Target, a VapC45 PIN like domain-containing protein from Cytophagales: MPILLLDENLPKKLKYRFGEGYDVTTVPERGWSSLKNGELLKAMHDAGIEFLITADKNLSYQQNYQKLGIKLIVLNTVDNQYEFVLPFVPKIKALFGQDIIQDYNWIDL

Starting nanobody: QVQLVESGGGLVQVGGSLRLSCVVSGSVSSIYGMGWYRQAPGKRREMVADIYIFDVTEYAGSVKGRFTISRDNAKKTSYLQMNNVKPEDTGVYYCRLETDGIYWGQGTQVTVSS

The predicted pose of the binder on its target:
């Protein structure tokens, strides 16, 4: 069962839309809202959380997420409000139907 | 007050077709998504199909290729076209609306018979 972390700029109620087979948590729920990206990735590694869902398109250029065993799921959304990010949920779930999940995943609608 | 009214349920023969409709009445702000869920006796309610803004759709694996969800925003209506139905499609079908909250219809019975 994949364990997914929603980045703090994504609406937290999105976590309830993944359904069975996913363990979804959020940055605020973990108490990690004060952590900068490098600190966040370290905290994820230490907690055994492999997947970060984010709209931050620059994270992959700024951090060595691969060394920490983190896979990025980057949402190409026009707006971080719930109604705009909700359609990404089935697209994210489709990654987990594949045999191999890349370290960097760019998601379009 | 938001209400969801399902229609189109009933008896259908194996391999046949049925179309379910769900009309949203009342004052709603924005519709983020509409969907169809089903429940057979002794089982939990399961997703059948969802449709979101930009017409992004999701289907349960068991119905993919046979069922089609669609919507008419002007009529605040969703449709579930059920083709090539199987006995395992029998159950109560519930309309689901996601807006400021989550709303459910009362359900409509679909029974697939040989």
């Amino acid at each position: 069962m994949p364990i997914l972390l929603l980045d703090e700029n994504l609406p937290k109620k999105l976590k309830y839309r993944f359904g069975e087979g996913y363990d979804v948590t959020t940055v605020p729920e973990r108490g990690w809202s004060s952590l900068k990206n490098g600190e966040l990735l370290k905290a994820m590694h230490d907690a055994g959380i492999e997947f970060l869902i984010t709209a931050d398109k620059n994270l992959s250029y700024q951090q060595n997420y691969q060394k920490l065993g983190i896979k990025l799921i980057v949402l190409n959304t026009v707006d971080n409000q719930y109604e705009f990010v909700l359609p990404f949920v089935p697209k994210i779930k489709a990654l987990f139907g594949q045999d191999i999940i890349q370290d960097y995943n760019w998601i379009d609608l | 007050q938001v209400q969801l009214v399902e229609s189109g349920g009933g008896l259908v023969q194996v391999g046949g077709s049925l179309r379910l409709s769900c009309v949203v009445s009342g004052s709603v702000s924005s519709i983020y998504g509409m969907g169809w869920y089903r429940q057979a006796p002794g089982k939990r309610r399961e997703m059948v199909a969802d449709i979101y803004i930009f017409d992004v759709t999701e289907y349960a694996g068991s119905v993919k290729g046979r069922f089609t969800i669609s919507r008419d925003n002007a009529k605040k209506t969703s449709y579930l076209q059920m083709n090539n139905v199987k006995p395992e499609d029998t159950g109560v079908y519930y309309c689901r609306l996601e807006t400021d909250g989550i709303y459910w219809g009362q359900g409509t019975q679909v029974t697939v018979s040989s």

The site is largely helical. The target's Tyr82, Glu83, Phe84, Leu86, Pro87 and Pro90 form a mostly nonpolar patch, with Leu109 on a nearby loop and charged Lys13, Arg17, Glu20, Lys91 and Lys93 around it. The nanobody meets it mainly through its CDR loops. Numbering is sequential along each chain, not by an antibody scheme. Nothing here is measured: all structures and binding effects are computational predictions.

## Candidate 1

Problem: The binder's Val56, in CDR2, rests against the target's Pro87 and Leu109. Is p.Val56Ile predicted to bind better or worse than the starting design?

Solution: Neither; about the same. Isoleucine keeps the same partners, and its extra carbon apparently adds little. Valine stays.

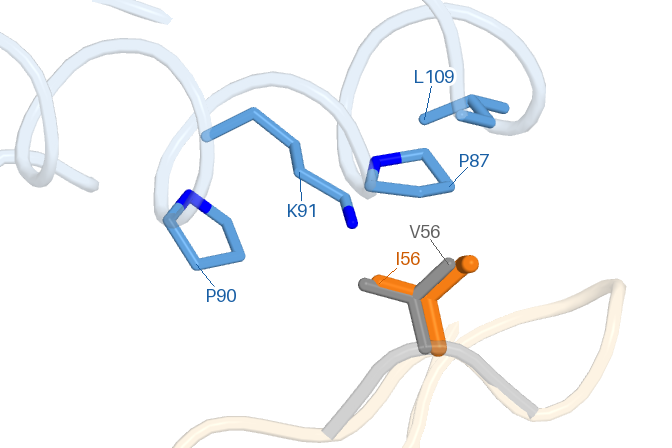
Close-up of p.Val56Ile (old side chain gray, new orange) with the target's Pro87, Pro90, Lys91 and Leu109 in blue. The close-ups each come from a single predicted structure, whose polar contacts are dashed; a bond that most other predictions lack is treated as absent in the text.

## Candidate 2

Problem: The binder's Ser30, in CDR1, just grazes the target's Glu83. How does p.Ser30Tyr affect predicted binding?

Solution: Very negatively. No reliable binding arrangement emerges, perhaps because the position lacks room for a ring. Serine stays.

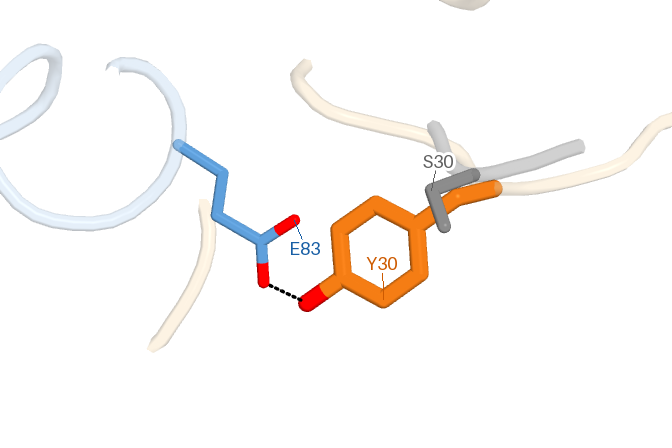
Close-up of p.Ser30Tyr with the target's Glu83.

## Candidate 3

Problem: In the binder's CDR3, Arg96 lies near the target's equally positive Arg17, while Asp100 has no lasting contact. With p.Arg96Gly and p.Asp100Asn, does the modelled binder hold on as well as before?

Solution: No, far less well, and its placement becomes uncertain. Removing a likely repulsion sounds helpful, but glycine may loosen the base of CDR3. Either replacement could be responsible, and both are dropped.

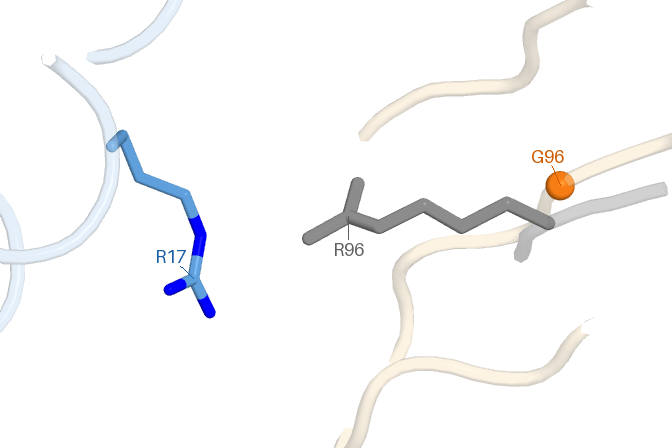
Close-up of p.Arg96Gly with the target's Arg17.

## Candidate 4

Problem: In the binder's CDR2, Tyr52 hydrogen-bonds to the target's Arg17 and lies against Leu86, Pro87 and Pro90. Ile53 meets target Glu83, Phe84 and Pro87, and Phe54 meets Phe84 and Leu109. Should I prioritize p.Tyr52Trp, p.Ile53Tyr and p.Phe54Val together?

Solution: No; predicted binding falls steeply, with no dependable pose. Enlarging two side chains and shrinking the next probably spoils the fit, though no single one can be blamed. None is kept.

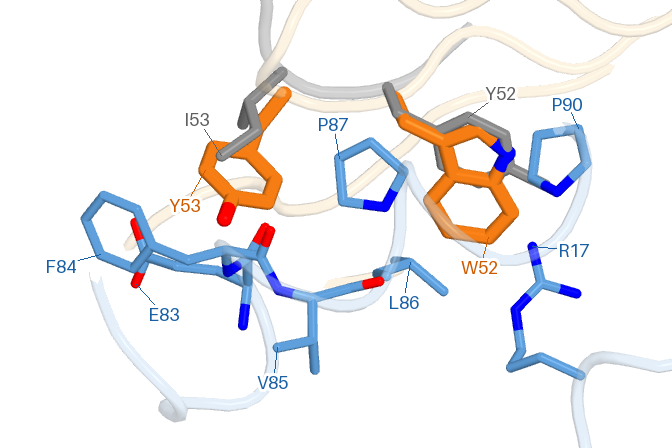
p.Tyr52Trp and p.Ile53Tyr laid onto the earlier pose, with the target's Arg17, Glu83, Phe84, Leu86 and Pro87.

## Candidate 5

Problem: The binder's Arg96 still sits near the target's Arg17. Does p.Arg96Pro alone weaken predicted binding?

Solution: Yes, greatly, and the complex cannot be modelled with confidence. Proline may distort the backbone. Both candidates lacking this arginine fare badly, so it may support CDR3 in a way its target contacts do not reveal. It stays.

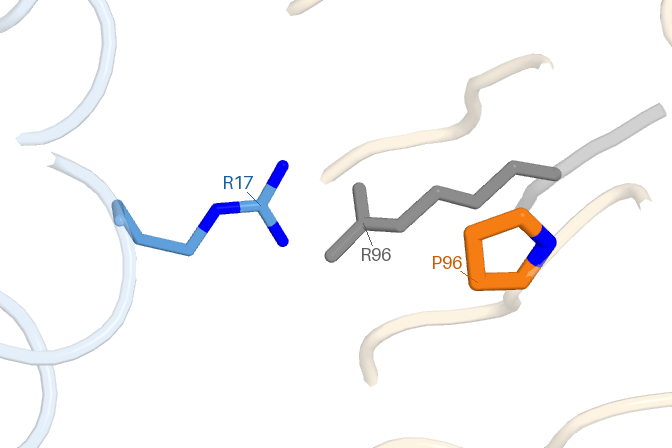
Close-up of p.Arg96Pro with the target's Arg17.

## Candidate 6

Problem: The binder's Ser30 brushes the target's Glu83, and its CDR1 neighbor Tyr32 leans on Tyr82 and Glu83. Which way does predicted binding move with p.Ser30Asn and p.Tyr32Asn?

Solution: Downward, leaving no trustworthy pose. Losing the ring against Tyr82 is a plausible cause, but the replacements are not separated. Both are dropped.

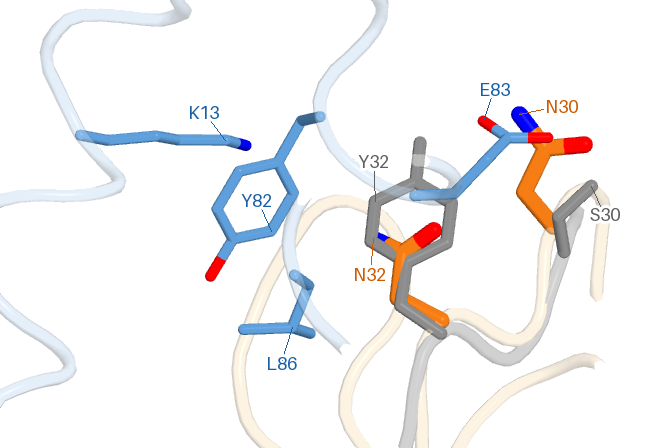
Close-up of p.Tyr32Asn and p.Ser30Asn with the target's Tyr82, Glu83 and Leu86.

## Candidate 7

Problem: The binder's Glu98, in CDR3, forms a salt bridge with the target's Arg17 and both hydrogen-bonds to and rests on Tyr82. Is p.Glu98Met expected to bind better or worse than the best design so far?

Solution: Far worse, with no settled position on the target. Methionine has similar length but lacks the carboxylate, which suggests that the polar bonds matter. Glutamate stays.

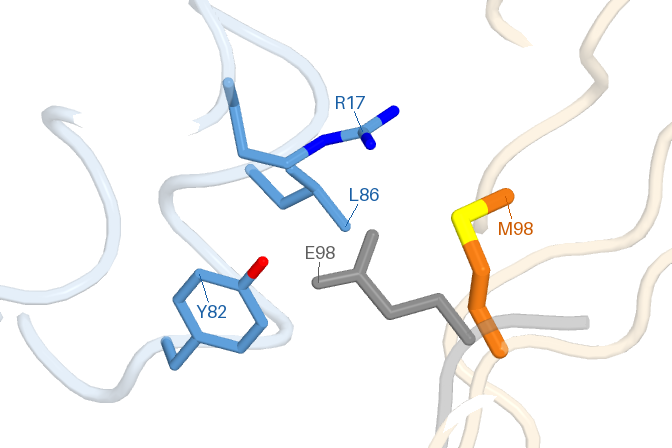
Close-up of p.Glu98Met with the target's Arg17, Tyr82 and Leu86.

## Candidate 8

Problem: The binder's Tyr32 touches the target's Tyr82 and Glu83, while Ile102 in CDR3 makes no consistent contact. How do p.Tyr32Phe and p.Ile102Val affect predicted binding?

Solution: Positively. Phe32 keeps the same partners, and Val102 remains out of contact. The hydroxyl seems dispensable, though the gain cannot be assigned to either replacement. Both are carried forward.

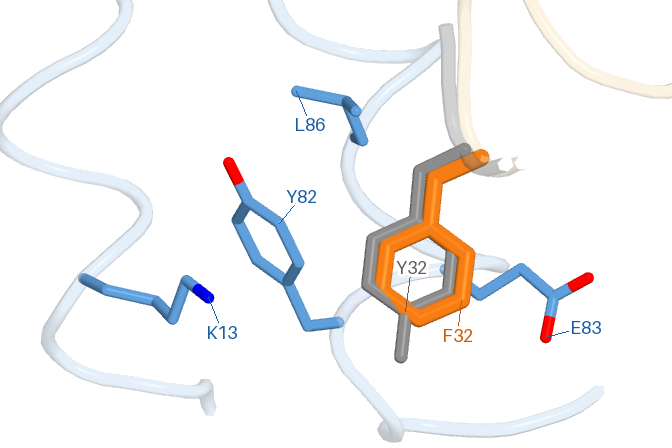
Close-up of p.Tyr32Phe with the target's Tyr82, Glu83 and Leu86.

## Candidate 9

Problem: The binder's Tyr52 covers the target's Leu86, Pro87 and Pro90 and hydrogen-bonds to Arg17. With p.Tyr52Lys, is the binder expected to hold on as well?

Solution: No, much less well, and no convincing pose is found. Lysine probably covers this nonpolar surface poorly, and it would bring positive charge near Arg17. Tyrosine stays.

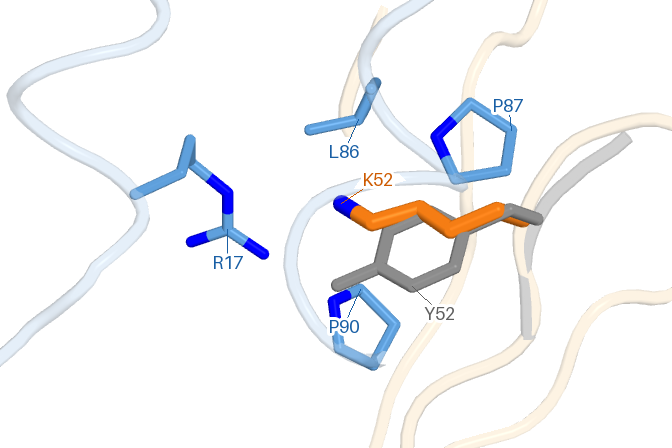
p.Tyr52Lys laid onto the earlier pose, with the target's Arg17, Leu86, Pro87 and Pro90.

## Candidate 10

Problem: The binder's Ile53 sits against the target's Glu83, Phe84 and Pro87. Should I prioritize p.Ile53Leu?

Solution: Yes; predicted binding rises, and leucine is carried forward. It touches Glu83 and Phe84 but loses Pro87, so the contacts do not explain the gain. Moving the side-chain branch away from the backbone may suit the loop.

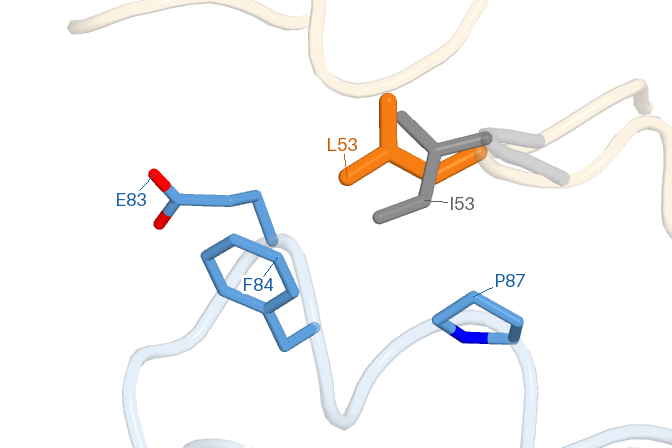
Close-up of p.Ile53Leu with the target's Glu83, Phe84 and Pro87.

## Candidate 11

Problem: The binder's Tyr52 still links the target's Arg17 with Leu86, Pro87 and Pro90. Does p.Tyr52Glu weaken predicted binding?

Solution: Yes, by a lot, and the pose is unreliable. Glutamate could in principle pair with Arg17, yet both charges fare badly here, pointing to the lost ring as the likely cause. Tyrosine stays.

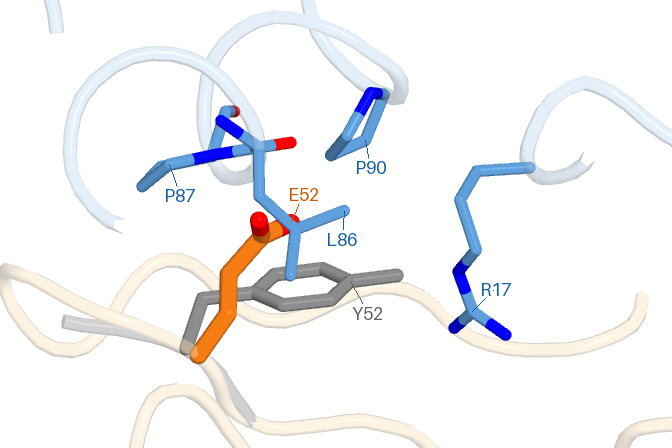
p.Tyr52Glu laid onto the earlier pose, with the target's Arg17, Leu86, Pro87 and Pro90.

## Candidate 12

Problem: The binder's Val28 in CDR1 and Asp100 and Gly101 in CDR3 have no regular target partners. Which way does predicted binding move with p.Val28Ile, p.Asp100Ser and p.Gly101Asp?

Solution: Upward, and all three are kept. Ser100 grazes the target's Lys13, while the others remain out of contact. So faint a touch explains little; loop shape may matter, and no replacement earns the credit alone.

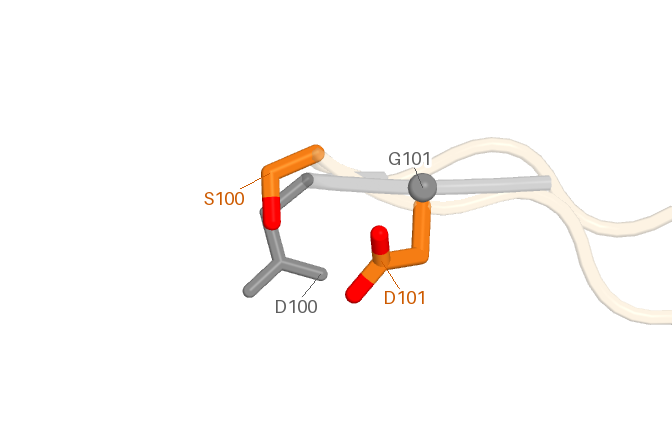
Close-up of p.Asp100Ser and p.Gly101Asp, with no target residue near enough to be drawn.

## Candidate 13

Problem: The binder's Glu58, in CDR2, rests on the target's Pro90 and forms a salt bridge with Lys93. Is p.Glu58Leu predicted to bind better or worse than the best design so far?

Solution: Far worse. Leucine still meets Pro90, and the binder's Ser100 gains a backbone hydrogen bond to the target's Lys13, but the salt bridge is gone. That charge pair seems worth much more, and glutamate stays.

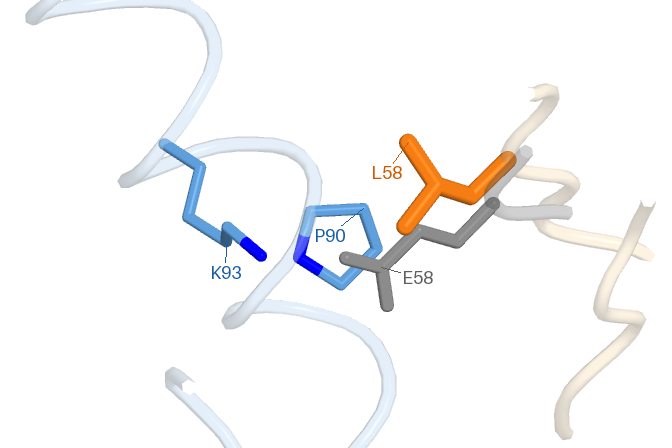
Close-up of p.Glu58Leu with the target's Pro90 and Lys93.

## Candidate 14

Problem: The binder's Gly33, in CDR1, has no persistent target contact. How does p.Gly33Ser affect predicted binding?

Solution: Positively, and serine is carried forward. It lightly touches the target's Arg17 and Leu86, and may fill a small gap or steady the loop.

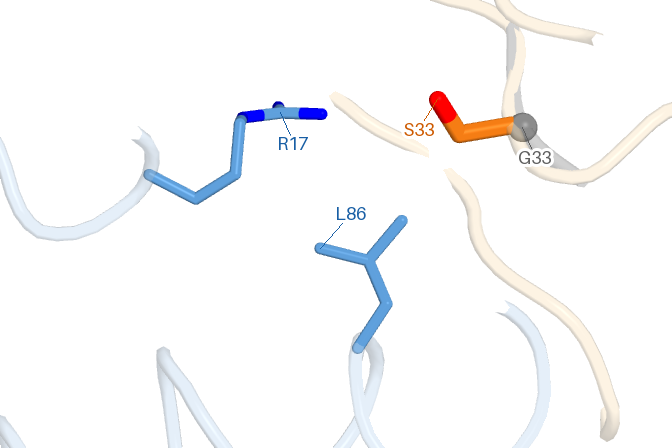
Close-up of p.Gly33Ser with the target's Arg17 and Leu86.

## Candidate 15

Problem: The binder's Phe54 lies against the target's Phe84 and Leu109. With p.Phe54Ile, does the modelled binder hold on as well?

Solution: No, less well. Isoleucine keeps Leu109 but loses Phe84, suggesting that a ring's reach is needed to span them. Phenylalanine stays.

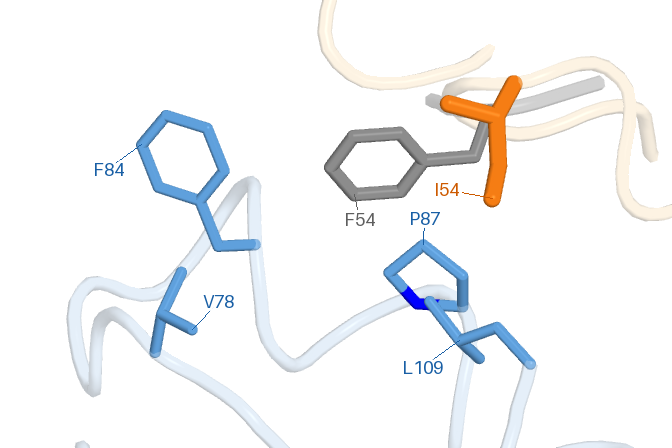
Close-up of p.Phe54Ile with the target's Val78, Phe84, Pro87 and Leu109.

## Candidate 16

Problem: The binder's Phe32 rests on the target's Tyr82 and Glu83. Should I prioritize p.Phe32Leu?

Solution: No; predicted binding falls. Leucine keeps the same partners, and the binder's Phe54 even picks up the target's Pro87, so the contacts alone do not explain it. A flat ring probably fits Tyr82 better, and phenylalanine stays.

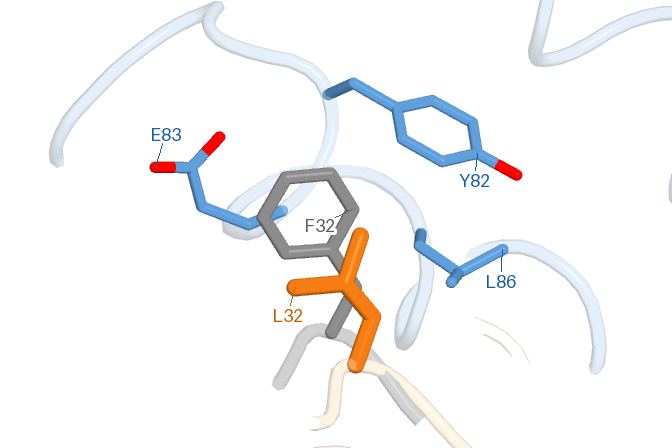
Close-up of p.Phe32Leu with the target's Tyr82, Glu83 and Leu86.

## Candidate 17

Problem: The binder's Asp50, in CDR2, forms a salt bridge with the target's Arg17. Tyr52 covers Leu86, Pro87 and Pro90, though it no longer hydrogen-bonds to Arg17. Do p.Asp50Asn and p.Tyr52Asn weaken predicted binding?

Solution: Yes, severely, with no credible pose. A charge and a ring vanish together. Earlier candidates suggest that losing the ring could suffice, so the share owed to Asp50 is unknown. Neither is kept.

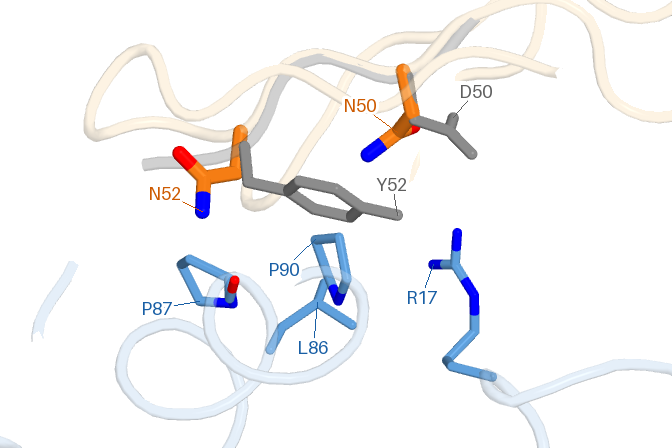
p.Tyr52Asn and p.Asp50Asn laid onto the earlier pose, with the target's Arg17, Leu86, Pro87 and Pro90.

## Candidate 18

Problem: In the best design so far, the binder's Leu53 touches only the target's Glu83. Which way does predicted binding move with p.Leu53Met?

Solution: Neither way. Methionine reaches Phe84 as well, without evident benefit, so either flexible nonpolar side chain seems to serve. Leucine stays.

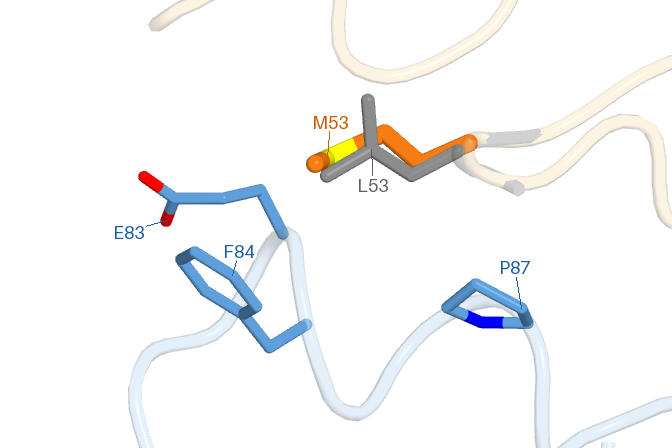
Close-up of p.Leu53Met with the target's Glu83, Phe84 and Pro87.

## The best design

The overall best is candidate 14, carrying p.Val28Ile, p.Tyr32Phe, p.Gly33Ser, p.Ile53Leu, p.Asp100Ser, p.Gly101Asp and p.Ile102Val. It is predicted to bind far better than the start, with a confidently modelled interface.

Final nanobody: QVQLVESGGGLVQVGGSLRLSCVVSGSISSIFSMGWYRQAPGKRREMVADIYLFDVTEYAGSVKGRFTISRDNAKKTSYLQMNNVKPEDTGVYYCRLETSDVYWGQGTQVTVSS

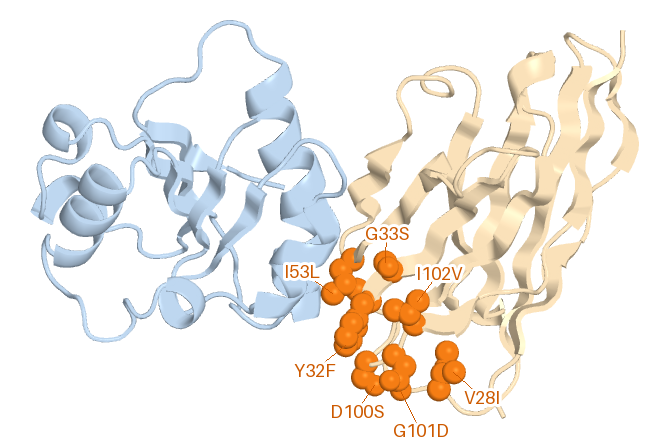
The final complex, with the target pale blue, the binder pale orange and side chains that differ from the start as orange spheres.

## What this target wants

The predictions favor aromatic binder residues over the target's nonpolar patch: Phe32 against Tyr82, Tyr52 across Leu86, Pro87 and Pro90, and Phe54 spanning Phe84 and Leu109. Between them, binder position 53 prefers leucine or methionine, position 56 accepts valine or isoleucine, and position 33 does better with serine than glycine.

Around the patch, they favor binder acids facing target bases: Glu98 with Arg17, and Glu58 with Lys93. Binder Asp50 also pairs with Arg17, though it is never changed alone, and the bridge from framework Arg44 to the target's Glu20 is untested.

In the binder, the predictions argue against charge at 52, aliphatic substitutes for the rings at 32 and 54, nonpolar residues at 58 or 98, and tyrosine at 30. They also favor keeping Arg96, despite its positive neighbor on the target.